The most distinctive feature of this site is a single phenylalanine near the end of the target chain. It is a flat, greasy side chain that both helices of the binder touch, with acidic residues close by on the same stretch. The target is alpha-soluble NSF attachment protein from Schistosoma haematobium, possibly just one domain of it; proteins of this family help NSF take apart SNARE complexes after membrane fusion. The binder is a minibinder of 63 residues. Everything below, structures and outcomes alike, was computed rather than measured, so real binding may differ from what is described.

The target chain: MDENEKKARELIAEAQKKNKKGFFSFGLGSFFTFHFSSDKTDEVISLYEKAGNCFKMAHNWTEAGNAFLEAANLSLSQKSKHDAATHYVNASLVFKKDDPKKSIQCLTKAIEIYTEMGRFTIAAKHHMTIAEICEKDLVDIEQAIRHYEQAADYYKGEESSSSAMKCQLAVAQLASQLGQCDKAANLFEEV

The starting binder: SKKIKRLERHAKKLKRKLKRAQENGSSKEYIQIIQEFLELALQMLIQAKIEDARRQRKGHKHN

The phenylalanine is target F188. In the starting model, binder residues H10 and L14 on helix 1 and F37, L40, A41 and M44 on helix 2 all touched it. Around it lay three other areas. Target D182 and E189 formed salt bridges with binder R6, while N186 hydrogen-bonded to it. Target M165, K166 and L169 faced helix 2, where binder Y30, I33, E36 and F37 met them and E29 paired with K166. Finally, V191 met binder K17 and F37. Each variant below was compared with the parent, meaning the best design at that point.

The first variant carried three helix 2 mutations, I33L, F37I and L40W. The interface with the target after these changes was plausibly far less stable, so the parent stayed as it was. In the parent, I33 touched target M165 and K166, F37 covered Q168, L169, F188 and V191, and L40 lay against A172, Q173 and F188. The model could not settle on a placement for the variant, so its new contacts are unknown. Exchanging an aromatic ring for a smaller side chain at 37 may have cost contact area, but the three mutations cannot be separated here.

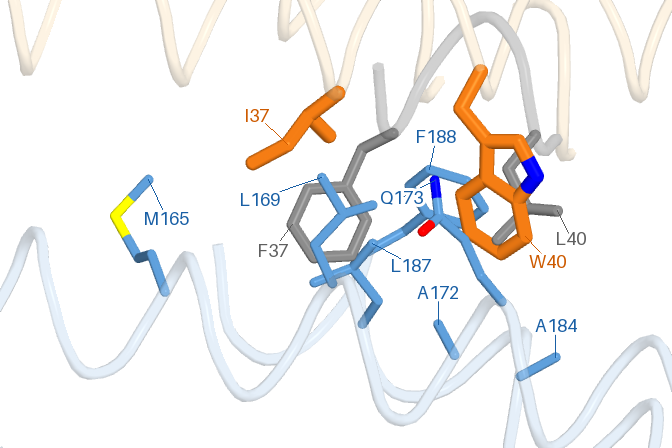
F37I and L40W near target M165, L169, A172, Q173, A184, L187 and F188, with old side chains in gray, new ones in orange and the target in blue. Here and below, any dashes link polar atoms that lie close in one sampled model; the text counts only contacts that most of the models share.

The next variant combined K3Q on helix 1 with I33Q and I34M on helix 2. With all three applied, binding was predicted to stay flat, and the parent was kept. Q3 had only a marginal contact with target C181, which K3 had touched more fully. Q33 still met M165, and its side chain gained a hydrogen bond to the backbone of S162, while M34, like I34, scarcely reached M165. Elsewhere, R6 lost its salt bridge with E189 and E29 lost its pairing with K166, while H10 gained A185 and F37 gained M165. These gains and losses may have offset one another.

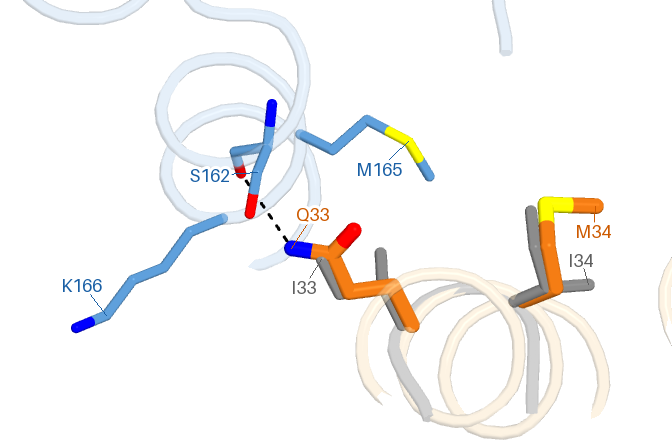
I33Q and I34M near target S162, M165 and K166.

R6K, on helix 1, was made alone. Our model estimated that it did not change binding appreciably, and the parent stayed. R6 had bridged target D182 and E189, hydrogen-bonded to N186 and rested on A185. K6 held none of these contacts steadily, and M44 also lost S176. Lysine does keep the positive charge near two acidic residues, which may be why so little predicted binding was lost, though the contacts alone would have suggested a penalty.

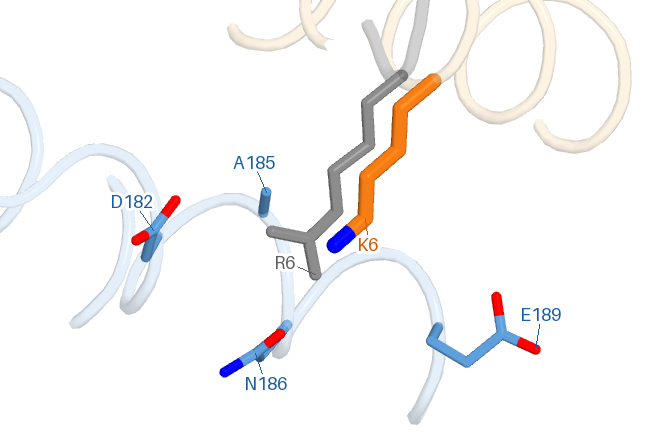
R6K near target D182, A185, N186 and E189.

Another triple variant joined K17M on helix 1 to E29F and F37L on helix 2. Its affinity, set against the parent, was computed to come out far behind, and it was not carried forward. In the parent, the K17 side chain hydrogen-bonded to the backbone of target V191, E29 paired with K166 and hydrogen-bonded to S162, and F37 covered Q168, L169, F188 and V191. No reliable placement emerged for the variant. Losing the negative charge opposite K166 is one plausible cost and losing the ring at 37 another, but the trial does not divide the blame.

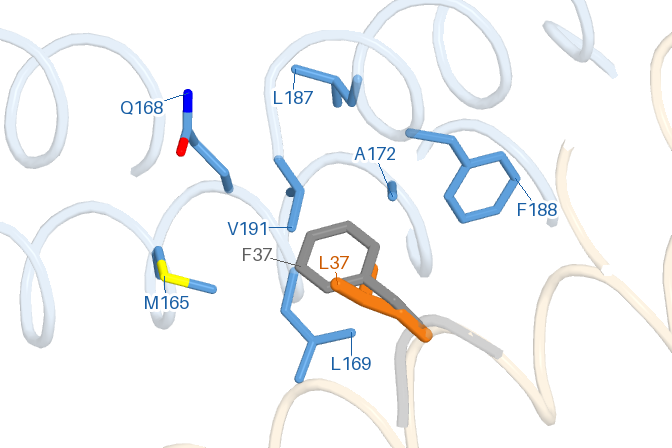
F37L near target M165, Q168, L169, A172, L187, F188 and V191.

K3G and K17R on helix 1 were then combined with L40F on helix 2. The consequence for complex formation with the target was a predicted loss, plain rather than large, and the parent was retained. G3 no longer held C181. R17 kept the side-chain hydrogen bond to the V191 backbone but shifted its packing to M165. F40 touched everything L40 had, namely A172, Q173 and F188, and added L169 and S176. Yet R6 lost D182 and A185, and E29 lost its hydrogen bond to S162. Extra contact at 40 evidently did not make up for the rest, although no single mutation can be held responsible.

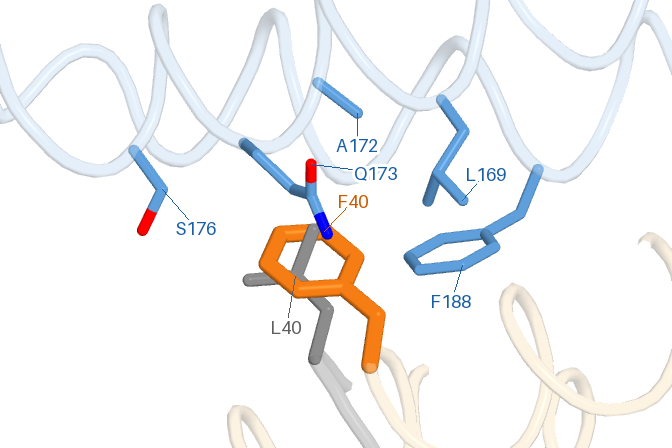
L40F near target L169, A172, Q173, S176 and F188.

I33L, on helix 2, was tested by itself. The I33L variant binds the target better, probably, by a plain margin, and it became the new parent. L33 touched the same two target residues as I33, M165 and K166. Nearby, I34 and F37 both gained contact with M165. Leucine and isoleucine are equally greasy and nearly equal in size, so the benefit may come from a slightly better fit of shape beside M165.

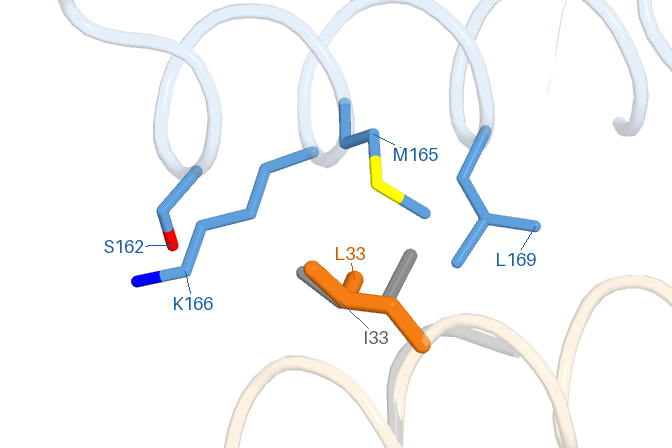
I33L near target S162, M165, K166 and L169.

Next came K17S on helix 1 with L33S and F37Y on helix 2. The interface after these mutations was plausibly far less stable, and the I33L parent stayed in place. That parent had K17 bonded to the V191 backbone, L33 against M165 and K166, and F37 spread over M165, Q168, L169, F188 and V191. The variant's placement could not be trusted. Serine is small and polar, so S33 probably gave up greasy contact with M165, but the shares due to S17 and Y37 remain unknown.

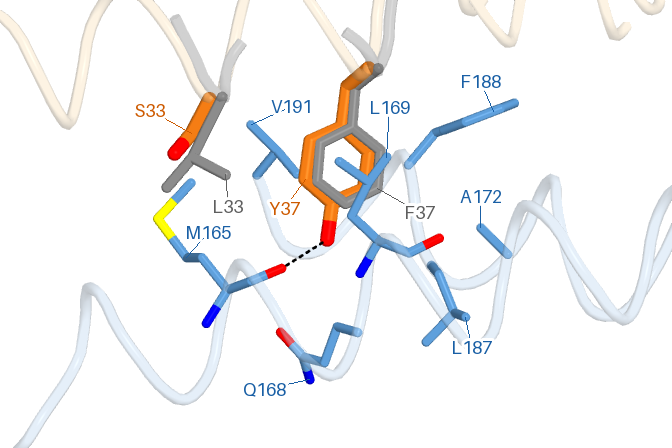
L33S and F37Y near target M165, Q168, L169, A172, L187, F188 and V191.

R6W was a single mutation on helix 1. With it applied, binding was predicted to go down by a large margin, so the parent did not change. W6 still lay against target D182 and A185, but the salt bridges to D182 and E189 and the hydrogen bond to N186 were gone, and F37 lost M165. Tryptophan carries no charge, which probably suits this acidic patch poorly. The earlier lysine, which kept the charge, had cost little in the prediction.

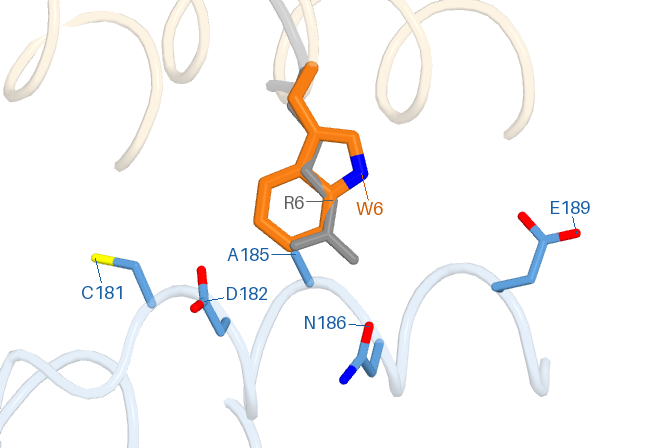
R6W near target C181, D182, A185, N186 and E189.

A41V, on helix 2, was also made alone. Our model estimated that it greatly diminished binding, and the parent was kept. A41 had touched target F188, and V41 still did. Around it, however, L14 lost F188 and I34 lost M165. Valine is bulkier than alanine, so it may have crowded its neighbors at F188, though the modest change in contacts does not fully account for so large a drop.

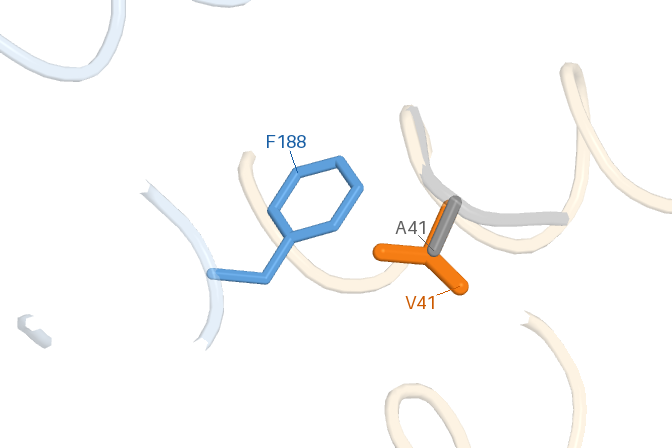
A41V near target F188.

M44D changed a single residue on helix 2. Its affinity, set against the parent, was predicted to come out far behind, and it was set aside. M44 had touched target S176, C181, A184 and F188. The model found no dependable pose for the aspartate version. A short, negatively charged side chain is probably a poor replacement for a long, greasy one in such largely uncharged surroundings.

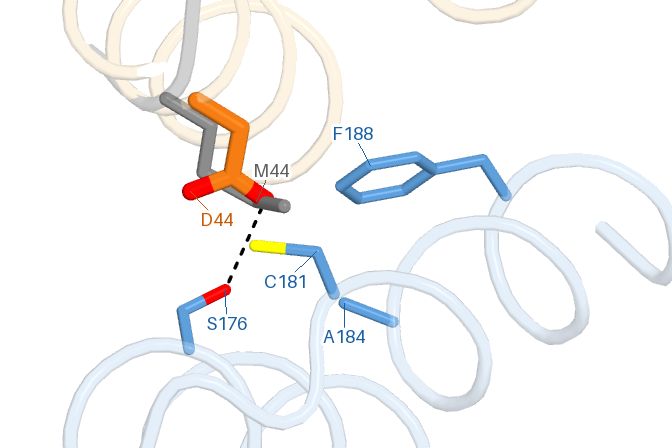
M44D near target S176, C181, A184 and F188.

L33A returned to the position on helix 2 that held leucine in the parent. The consequence for complex formation was a large predicted loss, and L33 was retained. L33 had covered target M165 and K166, and the alanine version gave no confident placement to compare. Alanine is nonpolar but much smaller, so the likely problem is lost reach. That fits the glutamine seen earlier at 33, which is longer than alanine and kept its contact with M165.

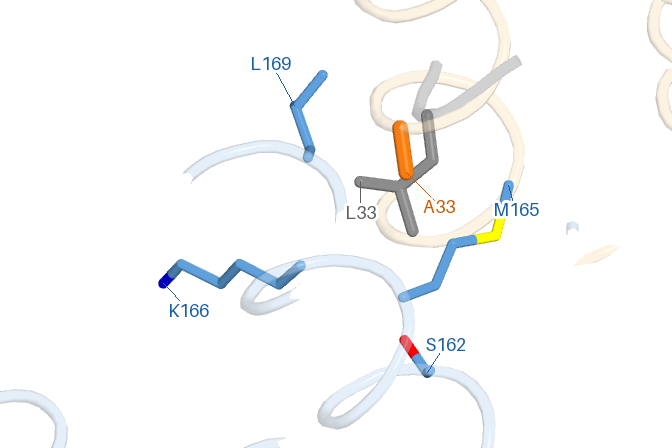
L33A near target S162, M165, K166 and L169.

F37D, again on helix 2, was tested alone. The F37D variant binds the target much worse, probably, so the parent went on unchanged. F37 had touched target M165, Q168, L169, F188 and V191, the widest set of contacts of any binder residue. With aspartate, no trustworthy pose was obtained. A small, charged side chain cannot supply the greasy surface that F37 offered to these mostly nonpolar residues, which is the likely reason.

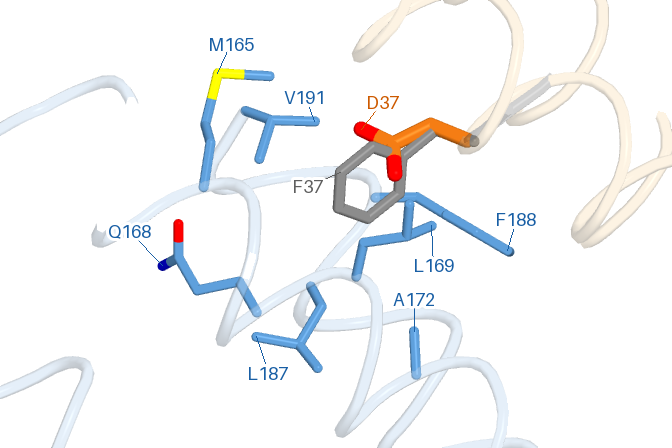
F37D, laid onto the earlier design's pose, near target M165, Q168, L169, A172, L187, F188 and V191.

K17R on helix 1 was then joined with F37R and A41V on helix 2. The interface after this combination was plausibly far less stable, and the parent was not replaced. K17 had served the V191 backbone, F37 its five target residues, and A41 F188. The variant's pose was uncertain, so its contacts cannot be read. A41V had already looked very costly by itself, which may account for much of the result; a charged side chain in place of the F37 ring probably did not help.

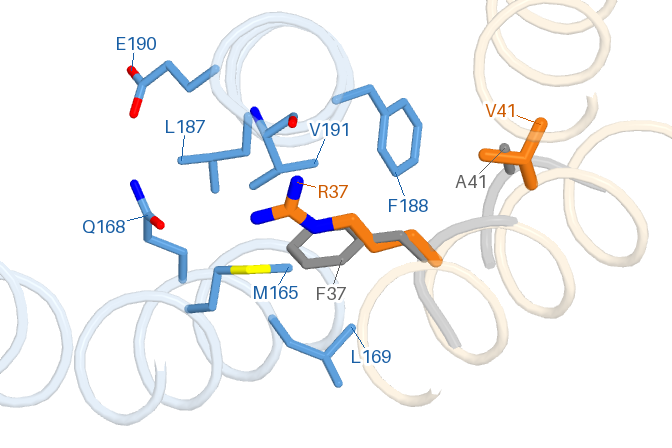
F37R and A41V, laid onto the earlier design's pose, near target M165, Q168, L169, L187, F188, E190 and V191.

F37M was made alone on helix 2. With it applied, binding was predicted to go down sharply, and F37 stayed in the parent. The parent's ring had spanned target M165, Q168, L169, F188 and V191, while the methionine version gave no settled pose. Methionine is greasy and long but not aromatic, so greasiness alone appears not to be enough here. The flat ring itself seems to matter, perhaps through its contact with the ring of F188.

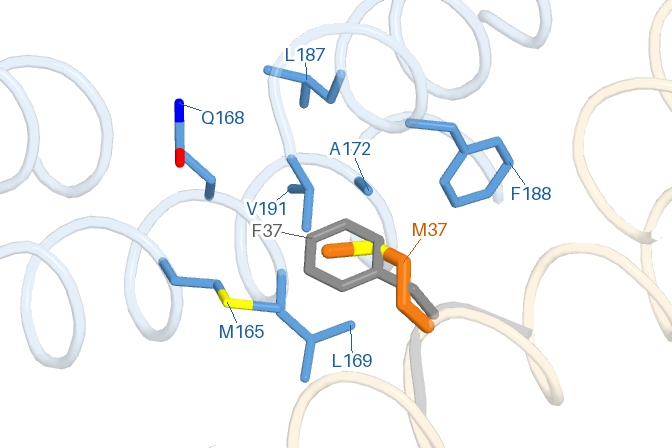
F37M near target M165, Q168, L169, A172, L187, F188 and V191.

L14Y on helix 1 was combined with E36D and F37W on helix 2. Our model estimated that the three together diminished binding, plainly but not drastically, and the parent remained. Y14 still touched target F188 and D36 still touched L169. W37 kept Q168, L169, F188 and V191, added A172 and L187, and lost M165. K13 gained a side-chain hydrogen bond to the F188 backbone, and M44 gained A185. Against this, R6 lost its bridge to D182, K17 its packing on V191, and E29 its bond to S162. The larger ring may have disturbed these neighbors, but the other two mutations could have contributed.

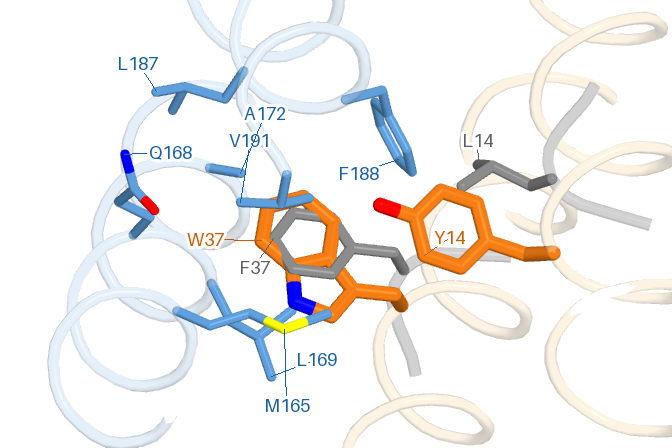
L14Y and F37W near target M165, Q168, L169, A172, L187, F188 and V191.

K3R, H10V and K13R, all on helix 1, were introduced together. The affinity of this variant, set against the parent, was predicted to come out ahead by a plain margin, and all three mutations were carried forward. R3 touched target C181 as K3 had, and V10 kept H10's contacts with F188 and E189. The clearest change was at 13. K13 had held no steady contact, whereas the R13 side chain hydrogen-bonded to the backbone of F188 and E189 and lay against E189. L7 also gained F188. A positive charge beside acidic E189 is a plausible source of the gain, but the trial does not separate the three mutations.

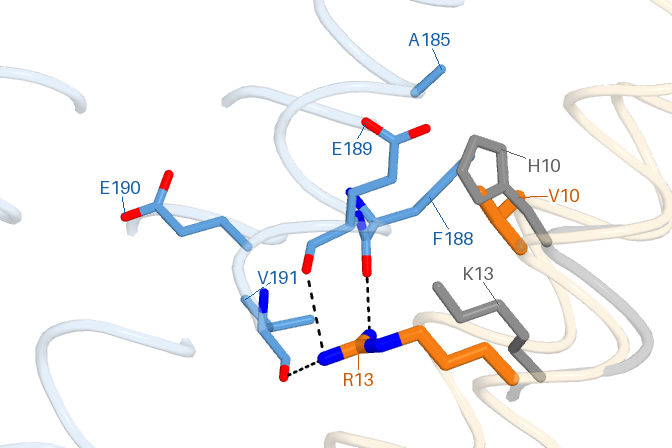
H10V and K13R near target A185, F188, E189, E190 and V191.

Q56R lay far along helix 2. Its consequence for complex formation was predicted to be no real difference, and Q56 was kept. Neither Q56 nor R56 held a steady contact with the target, and no other contact changed. A side chain that does not meet the target would be expected to have little direct effect.

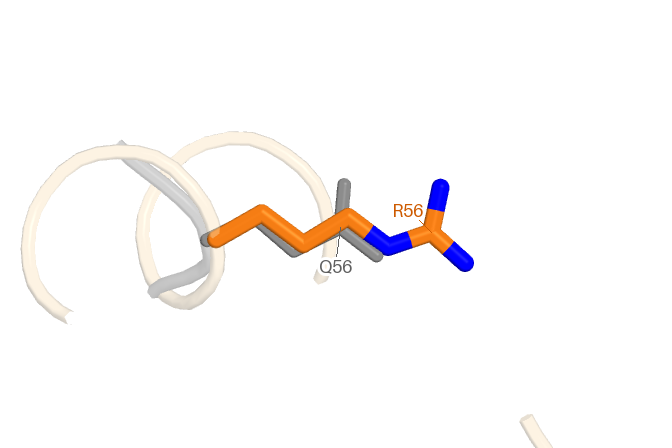
Q56R, with no target residue close enough to be drawn.

S26D was in the loop joining the two helices. The S26D variant binds the target about equally, probably, so the parent was left alone. Neither side chain at 26 touched the target. I34 lost its contact with M165, a small change that did not noticeably move the prediction.

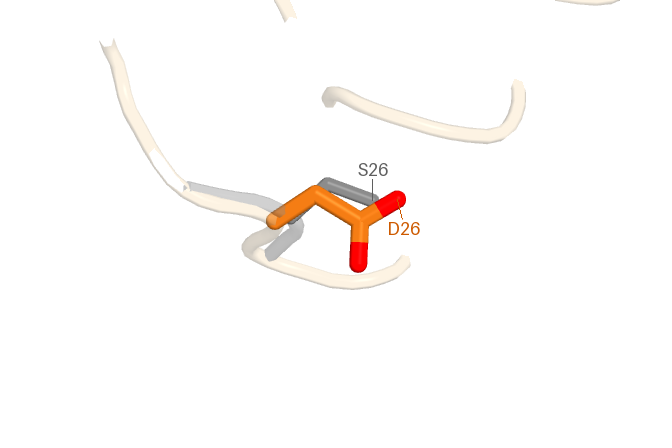
S26D, with no target residue close enough to be drawn.

The series closed there. The best design overall was the parent carrying K3R, H10V, K13R and I33L, which was predicted to bind far better than the starting binder.

The final binder: SKRIKRLERVAKRLKRKLKRAQENGSSKEYIQLIQEFLELALQMLIQAKIEDARRQRKGHKHN

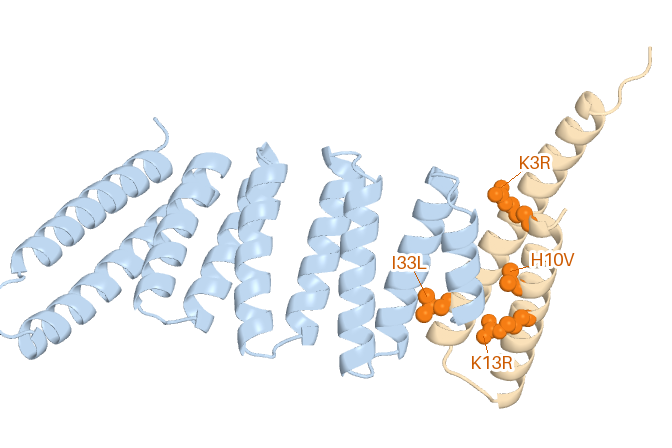
The whole final complex, with the target in pale blue, the binder in pale orange and the side chains that differ from the start as orange spheres.

What this target seems to want, as far as the predictions go, is a greasy helix 2 and a positively charged helix 1. Binder position 37 carries the center of the interface, and the predictions favor phenylalanine there. Aspartate and methionine each looked very costly alone, and every other replacement appeared in a losing combination. Position 33 needs a side chain with reach. Leucine did best, glutamine held level in a mixed variant, and alanine was far too small. Position 41 favors staying as small as alanine, and position 44 favors a long, greasy side chain over an acidic one. At position 40 leucine remains the safest choice, since both larger rings were tried only in losing combinations.

On helix 1, position 6 should keep a positive charge facing target D182 and E189. Arginine or lysine served, while tryptophan did not. Arginine at 13 and valine at 10 look promising near F188 and E189, although they were tested only together and with K3R. Lysine at 17 and glutamate at 29 are best left alone, since their replacements appeared only in losing groups, which is suggestive rather than conclusive. Positions that do not touch the target, such as 26 and 56, offered little to gain. Above all, the predictions advise against putting charge or lost bulk where the binder meets M165 and F188, and against adding bulk at position 41.